Side-chain swaps in a minibinder against TsaE

The target is the tRNA threonylcarbamoyladenosine biosynthesis protein TsaE from Bacteroidota: MDVIFSLVEINEVAKLLLEKMNNTGVLCLYGEMGAGKTTLVKAIAATLGVKDTVSSPTFSIINEYTLADGTPMYHLDLYRIKDEEEAIAAGVEHCLYSGALCMVEWPQHALSLIPENAVKCTLTLLPHNHRKLEINL

The starting design is an 89-residue minibinder: SSSMAGLSPEERKERLAVMDERYKILEKLIDELKAEPGVSPEVYFEYKYRIVDLFYDAEDEGAPLEELLEAVGEIMGEYMEAAREAAAQ

Folding the sequences together gives this model.
């Protein structure tokens, strides 16, 4: 399923994506830097009632947030991860298999850890300030 | 792929002006999609995708505006019918 949108529509796109995922599981976000991956994560978090400031965990690797119902949500950025051993040591595998909603930027840096049922999305910049979100369920 | 390569400066200027006009039309069409009551976000994004994709294809192929608008009109007709059926329920 593919969606074309402008950034002003990102909250509606986040709601649609969450409905497809039934608000659960692992979401893998592919795309170049600046494609809008972190912006989409912020929109998803806002839809779920997260009150904390959401930012990319590029250096911390993992940020944990509390959803409105008190359950955790994880935001992972694997950009700096060199191999799977480093990912495991950082706690990435624990987050991915915790049963909590997990949003993963740069999943290609630890592909073997990603659950088979993870939802895969690719964000692409298009002309005229549009973006394409490709959703592979 | 976009085909601006191989055009003279005058041809490029004219083509850019047509592209600007087309994108003003596209923005108006998107506003019309958003204005239609009773349409779910999923249906809105489905039809927006089809229309925007037609504009990109026409740009890549150099298709005349007349052909583009005819194809868009068919999609808009489908969208309006879907919206009317939803409102009748």
């Amino acid at each position: 399923m593919d969606v074309i949108f402008s950034l002003v529509e990102i909250n509606e796109v986040a709601k649609l994506l969450l409905e497809k995922m039934n608000n659960t599981g692992v979401l893998c976000l592919y795309g170049e830097m600046g494609a809008g991956k972190t912006t989409l994560v912020k929109a998803i978090a806002a839809t779920l009632g997260v009150k904390d400031t959401v930012s990319s965990p590029t250096f911390s690797i993992i940020n944990e947030y509390t959803l409105a119902d008190g359950t955790p949500m994880y935001h992972l950025d694997l950009y700096r991860i060199k191999d799977e051993e480093e990912a495991i040591a950082a706690g990435v595998e624990h987050c991915l298999y915790s049963g909590a909603l997990c949003m993963v930027e740069w999943p290609q840096h630890a592909l073997s850890l990603i659950p088979e049922n993870a939802v895969k999305c690719t964000l692409t910049l298009l002309p005229h300030n549009h973006r394409k979100l490709e959703i592979n369920l | 792929s976009s085909s601006m390569a191989g055009l003279s400066p005058e041809e490029r200027k004219e083509r850019l002006a047509v592209m600007d006009e087309r994108y003003k039309i596209l923005e108006k069409l998107i506003d019309e999609l958003k204005a239609e009551p009773g349409v779910s976000p999923e249906v809105y994004f489905e039809y927006k995708y089809r229309i925007v994709d037609l504009f990109y294809d026409a740009e890549d192929e150099g298709a005349p505006l007349e052909e583009l608008l005819e194809a868009v009109g068919e999609i808009m007709g489908e969208y309006m019918e879907a919206a009317r059926e939803a409102a009748a329920q």

The target's site spans a strand running from M1 to F5, the loop residues S6 and E9, a helix bearing E12, V13, K15, L16 and K20, and a patch formed by L126, P127, H128 and H130. The binder meets it mostly through its second helix, from E42 to Y56, with Y23 and K34 reaching over from the first.

All structures and binding effects here are computed predictions, not experimental findings. Each trial modifies the running best, which is initially the starting design.

Problem 1. Does the Y23F+E42T variant retain less affinity for the target than the running best?

Solution. No, it is predicted to retain about the same. F23 lies against the target's H128 as tyrosine did, so the hydroxyl seems dispensable. T42 gives up glutamate's salt bridge to the target's K20 and only grazes its M1 and L16. Neither swap is kept.

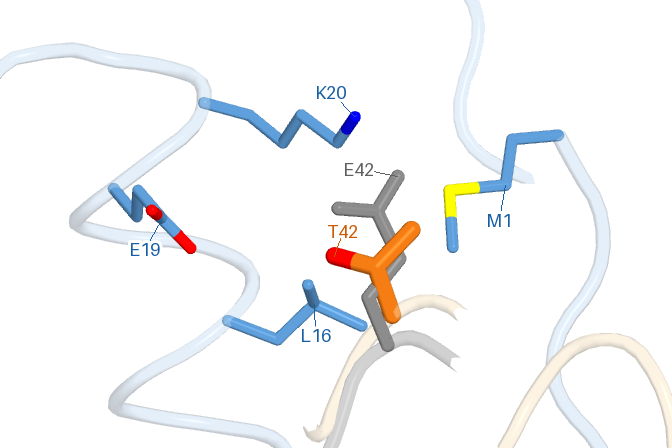
E42T is shown with the old side chain in gray, the new one in orange, and target residues M1, L16, E19 and K20 in blue. These views use one predicted model apiece and draw its polar contacts as dashes; a bond that most other predictions lack is treated as absent in the text.

Problem 2. Would Y23F+Y56H likely compromise the binder's hold on the target?

Solution. Yes, the predicted hold weakens. Y56 rests on the target's L126 and hydrogen-bonds to its P127 backbone, a reach the shorter histidine may lack. The variant cannot be placed reliably, so its own contacts are unknown.

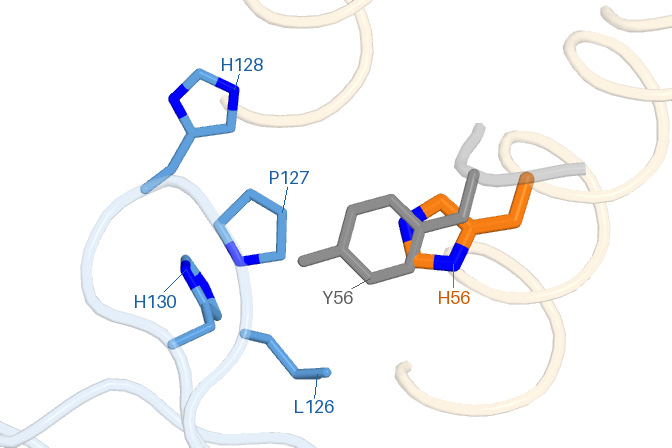
Y56H is shown beside target residues L126, P127, H128 and H130.

Problem 3. After L26F+F45L, does the binder bind more or less avidly?

Solution. Less avidly, the prediction suggests. L26, in the first helix, has no stable contact, whereas F45 nestles among the target's V3, E9, E12 and V13. Leucine may underfill that space, though the new placement is uncertain and either swap could be responsible.

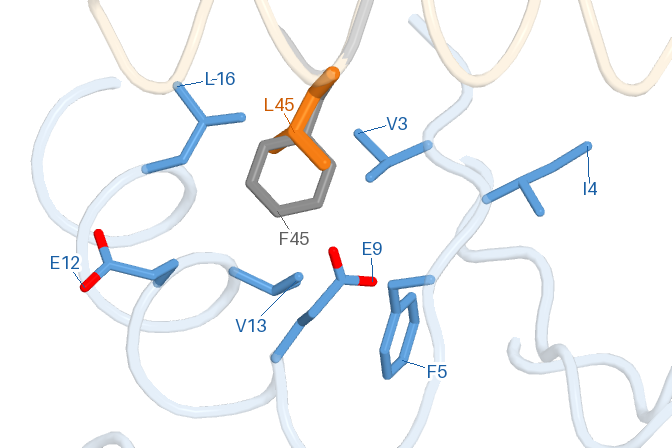
F45L is overlaid on the earlier pose near target residues V3, E9, E12 and V13.

Problem 4. If we introduce F45M+Y56R, should we expect the binder to improve?

Solution. No, expect a decline. Two aromatic rings, one by the target's V3 and V13 and one by its L126, become flexible chains. No dependable binding geometry emerges, plausibly because both flat packing surfaces are gone.

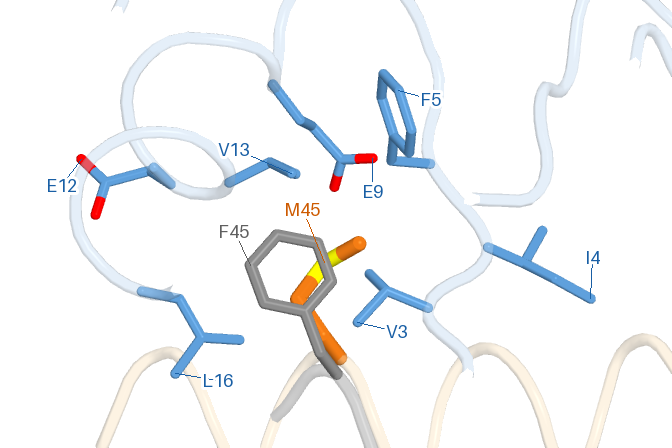
F45M is overlaid on the earlier pose near target residues V3, E9, E12 and V13.

Problem 5. Does the K48R+V52I variant retain less affinity than the running best?

Solution. Yes, its computed affinity is lower. K48 forms a salt bridge with the target's E9, and V52 touches its I4. The swaps preserve charge and hydrophobicity, so shape may be the difficulty, but the modelled complex is too uncertain to tell.

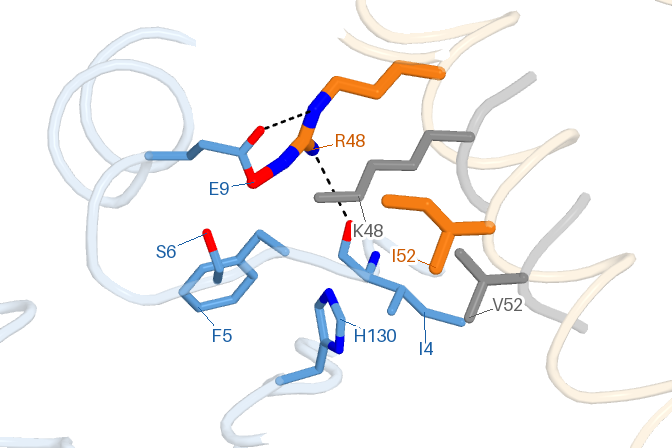
K48R+V52I is shown with target residues I4, E9 and H130.

Problem 6. Would E42L+F45M likely compromise the binder's hold?

Solution. Yes, a looser hold is predicted, with no clear docking position. Leucine cannot pair with the target's K20, and methionine removes the ring beside its V13. Since trial 1 tolerates losing that salt bridge, F45M is the likelier cause.

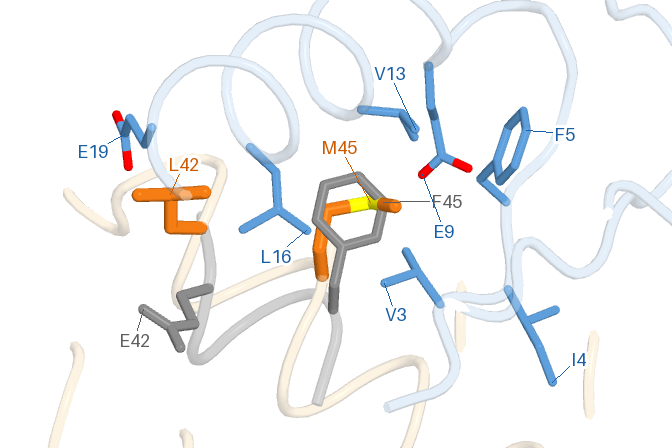
E42L+F45M is shown with target residues V3, E9, V13 and L16.

Problem 7. After Y44I+V52A, does the binder bind more or less avidly?

Solution. Less avidly, as modelled. Isoleucine cannot supply Y44's hydrogen bond to the target's E9, and alanine offers its I4 less surface than valine. Both are plausible costs, although the new contacts are unresolved.

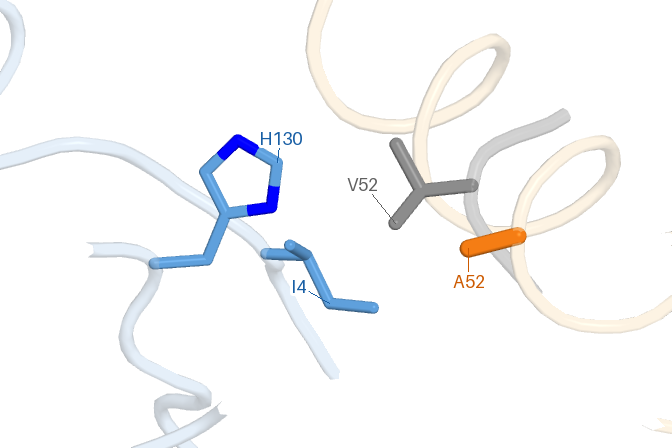
V52A is overlaid on the earlier pose beside target residues I4 and H130.

Problem 8. If we introduce K48R+Y56K, should we expect improvement?

Solution. No, expect weaker binding. Arginine changes the shape of the charge facing the target's E9, while lysine removes the ring against its L126. The variant has no settled placement, and the two effects cannot be separated.

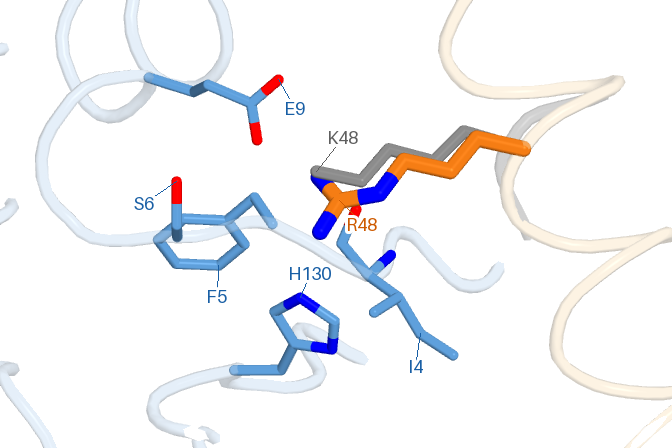
K48R is overlaid on the earlier pose near target residues S6, E9 and H130.

Problem 9. Does the F45L+V52A variant retain less affinity than the running best?

Solution. Yes, it is predicted to retain less. Both side chains stay hydrophobic but shrink, where the originals cover the target's V3 and I4. The new arrangement is uncertain, but greasy character without enough volume may be insufficient here.

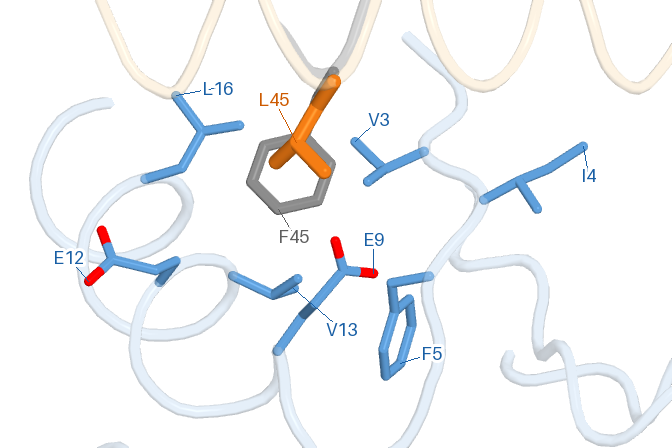
F45L is overlaid on the earlier pose near target residues V3, I4 and V13.

Problem 10. Would E42D+Y56L likely compromise the binder's hold?

Solution. Yes, the computed hold slackens, and no trustworthy fit appears. Aspartate keeps the charge but has less reach toward the target's K20, and leucine cannot hydrogen-bond to its P127 backbone. Either could matter.

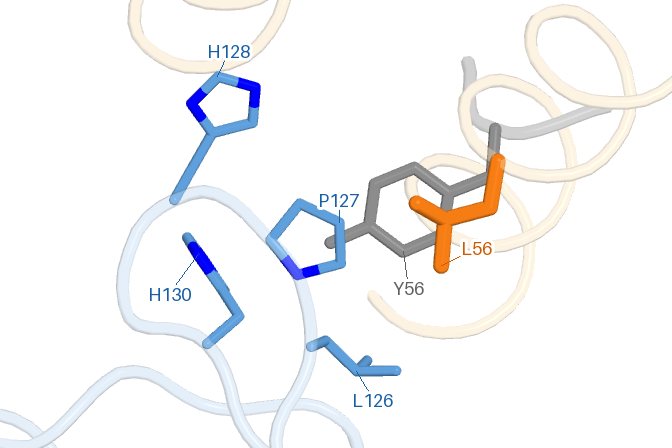
Y56L is shown beside target residues L126, P127, H128 and H130.

Problem 11. After E27Q+E59R, does the binder bind more or less avidly?

Solution. Less avidly, by prediction. Neither glutamate, one on each interface helix, touches the target consistently, and the variant's position is unclear. The swaps make the binder less negative, but the contacts do not explain the result.

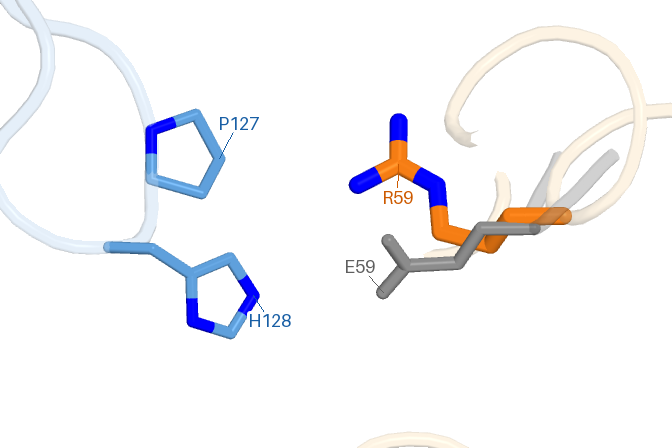
E59R is overlaid on the earlier pose near target residues P127 and H128.

Problem 12. If we introduce Y49N+E59S, should we expect improvement?

Solution. No, a decline is expected, and the starting design remains the running best. Y49 lies across the target's D2 and I4, while E59 has no regular partner. Small, polar asparagine may leave that strand uncovered, though the variant cannot be positioned with confidence.

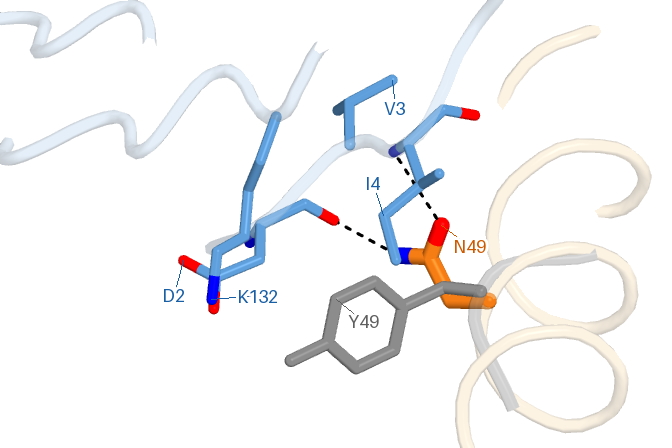
Y49N is shown with target residues D2, V3, I4 and K132.

Problem 13. Does the Y49K+D53M variant retain less affinity than the running best?

Solution. No, its predicted affinity is far higher, and it becomes the running best. K49 keeps tyrosine's contacts with the target's D2 and I4 and adds a hydrogen bond to the D2 backbone. M53 reaches the target's I4, where aspartate had no lasting contact, and the binder's K34 now also leans against the target's E9. Lysine's long stem and charged tip probably suit an exposed strand, and methionine is a more natural neighbour for isoleucine than a carboxylate is. The credit belongs to the pair.

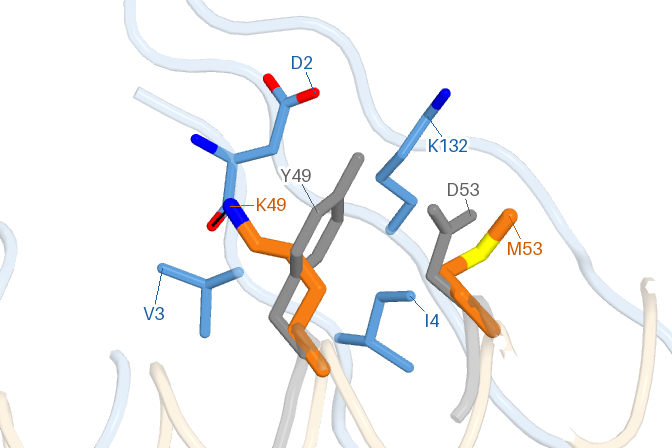
Y49K+D53M is shown with target residues D2, V3, I4 and K132.

Problem 14. Would K49R+V52F likely compromise the binder's hold?

Solution. Unlikely; the modelled hold tightens, and both swaps are carried forward. V52 touches the target's I4 and H130 in the running best, and F52 extends this to its L126. R49 stays against the target's D2 and I4 but loses the backbone hydrogen bond. Elsewhere, the binder's K48 gains a hydrogen bond to the target's H130, K34 loses its packing against the target's E9, and Y56 loses both its contact with the target's L126 and its bond to P127. The broader ring at 52 may help outweigh those losses.

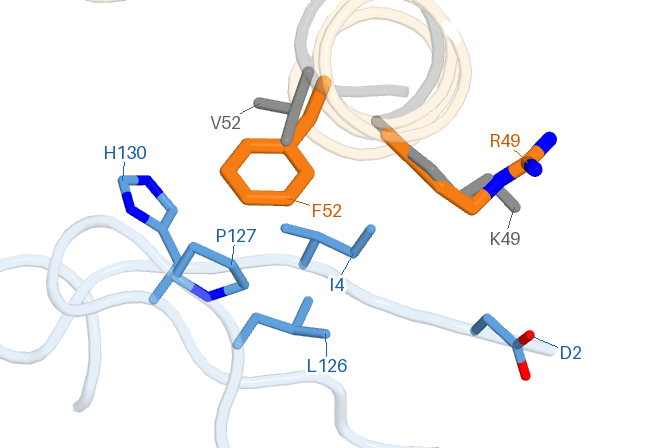
K49R+V52F is shown with target residues D2, I4, L126, P127 and H130.

Problem 15. After I30L+Y44L, does the binder bind more or less avidly?

Solution. Far less avidly, according to the prediction, so neither swap is kept. I30, in the first helix, only brushes the target's H130, but Y44 both presses against its E9 and hydrogen-bonds to it. The new contacts are unknown; as in trial 7, losing this tyrosine is a likely cost.

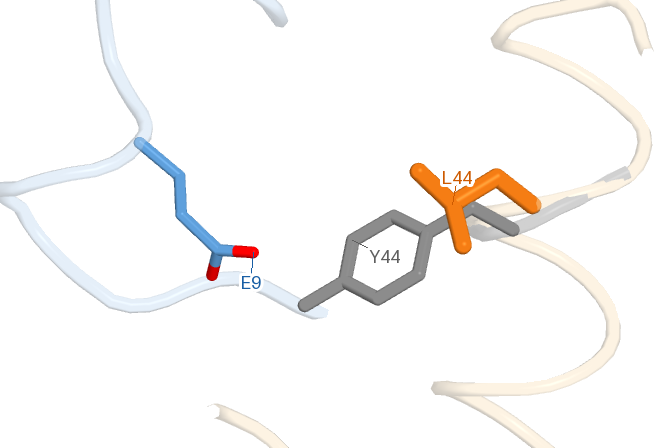
Y44L is shown beside target residue E9.

Problem 16. If we introduce D20E+P41L, should we expect improvement?

Solution. Yes, improvement is expected, and this becomes the running best. P41, in the second helix, has no stable contact, whereas L41 lies against the target's E12 and K15, probably using the hydrocarbon stems of these charged residues. Position 20, in the first helix, has no steady partner before or after. That points toward leucine, although the trial does not isolate it.

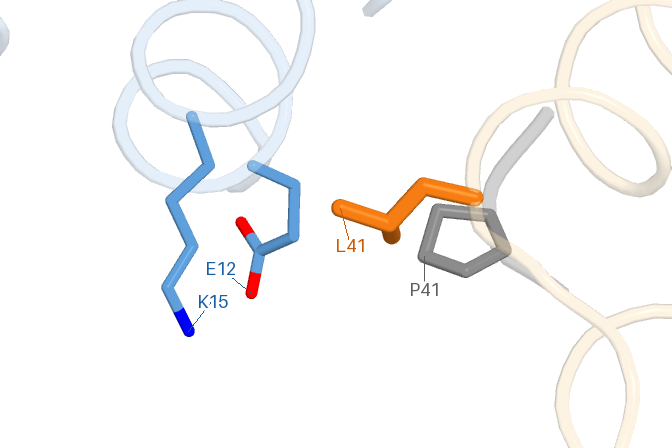
P41L is shown beside target residues E12 and K15.

Problem 17. Does the F45S+F52L variant retain less affinity than the running best?

Solution. Yes, it is predicted to retain far less, and it is set aside. Serine is too small and polar to replace a ring against the target's V3 and V13, and leucine may fail to span its I4, L126 and H130. With no reliable bound structure, both explanations are inferences.

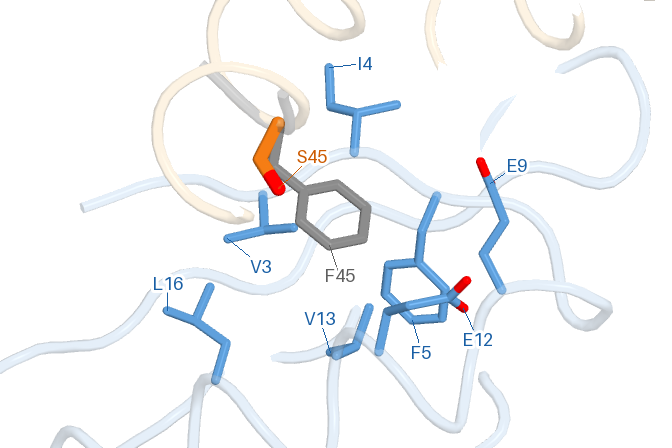
F45S is shown among target residues V3, E9, E12 and V13.

The best design overall comes from trial 16. It carries D20E+P41L+Y49R+V52F+D53M, has a confidently modelled interface, and is predicted to bind far better than the start.

Its sequence is: SSSMAGLSPEERKERLAVMEERYKILEKLIDELKAEPGVSLEVYFEYKRRIFMLFYDAEDEGAPLEELLEAVGEIMGEYMEAAREAAAQ

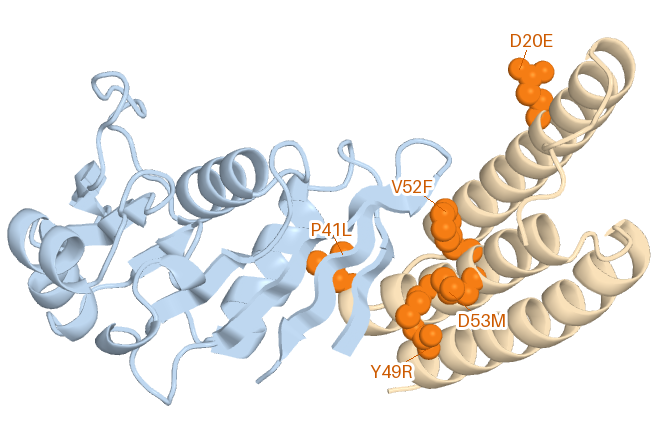
The final complex is shown with the target in pale blue, the binder in pale orange, and side chains that differ from the start as orange spheres.

For this target, the predictions favor a helix that covers the exposed strand and its neighbours with substantial side chains. Phenylalanine suits binder position 45, against the target's V3 and V13, and position 52, across its I4, L126 and H130. Methionine at 53 and a long, positive residue at 49 extend the cover along the strand, while leucine at 41 reaches the target's helix. The predictions also favor surrounding the target's E9 with the binder's K34 and K48 for salt bridges and Y44 for a hydrogen bond.

Tyrosine is the safest choice at binder position 56, where it finally rests against the target's P127, while positions 23 and 42 show some tolerance. The changes to avoid are removing the rings at 44, 45 or 56, shrinking 49 or 52, and placing arginine at 48. Every variant with such a change is predicted to bind worse, though each carries a second swap that may share the blame.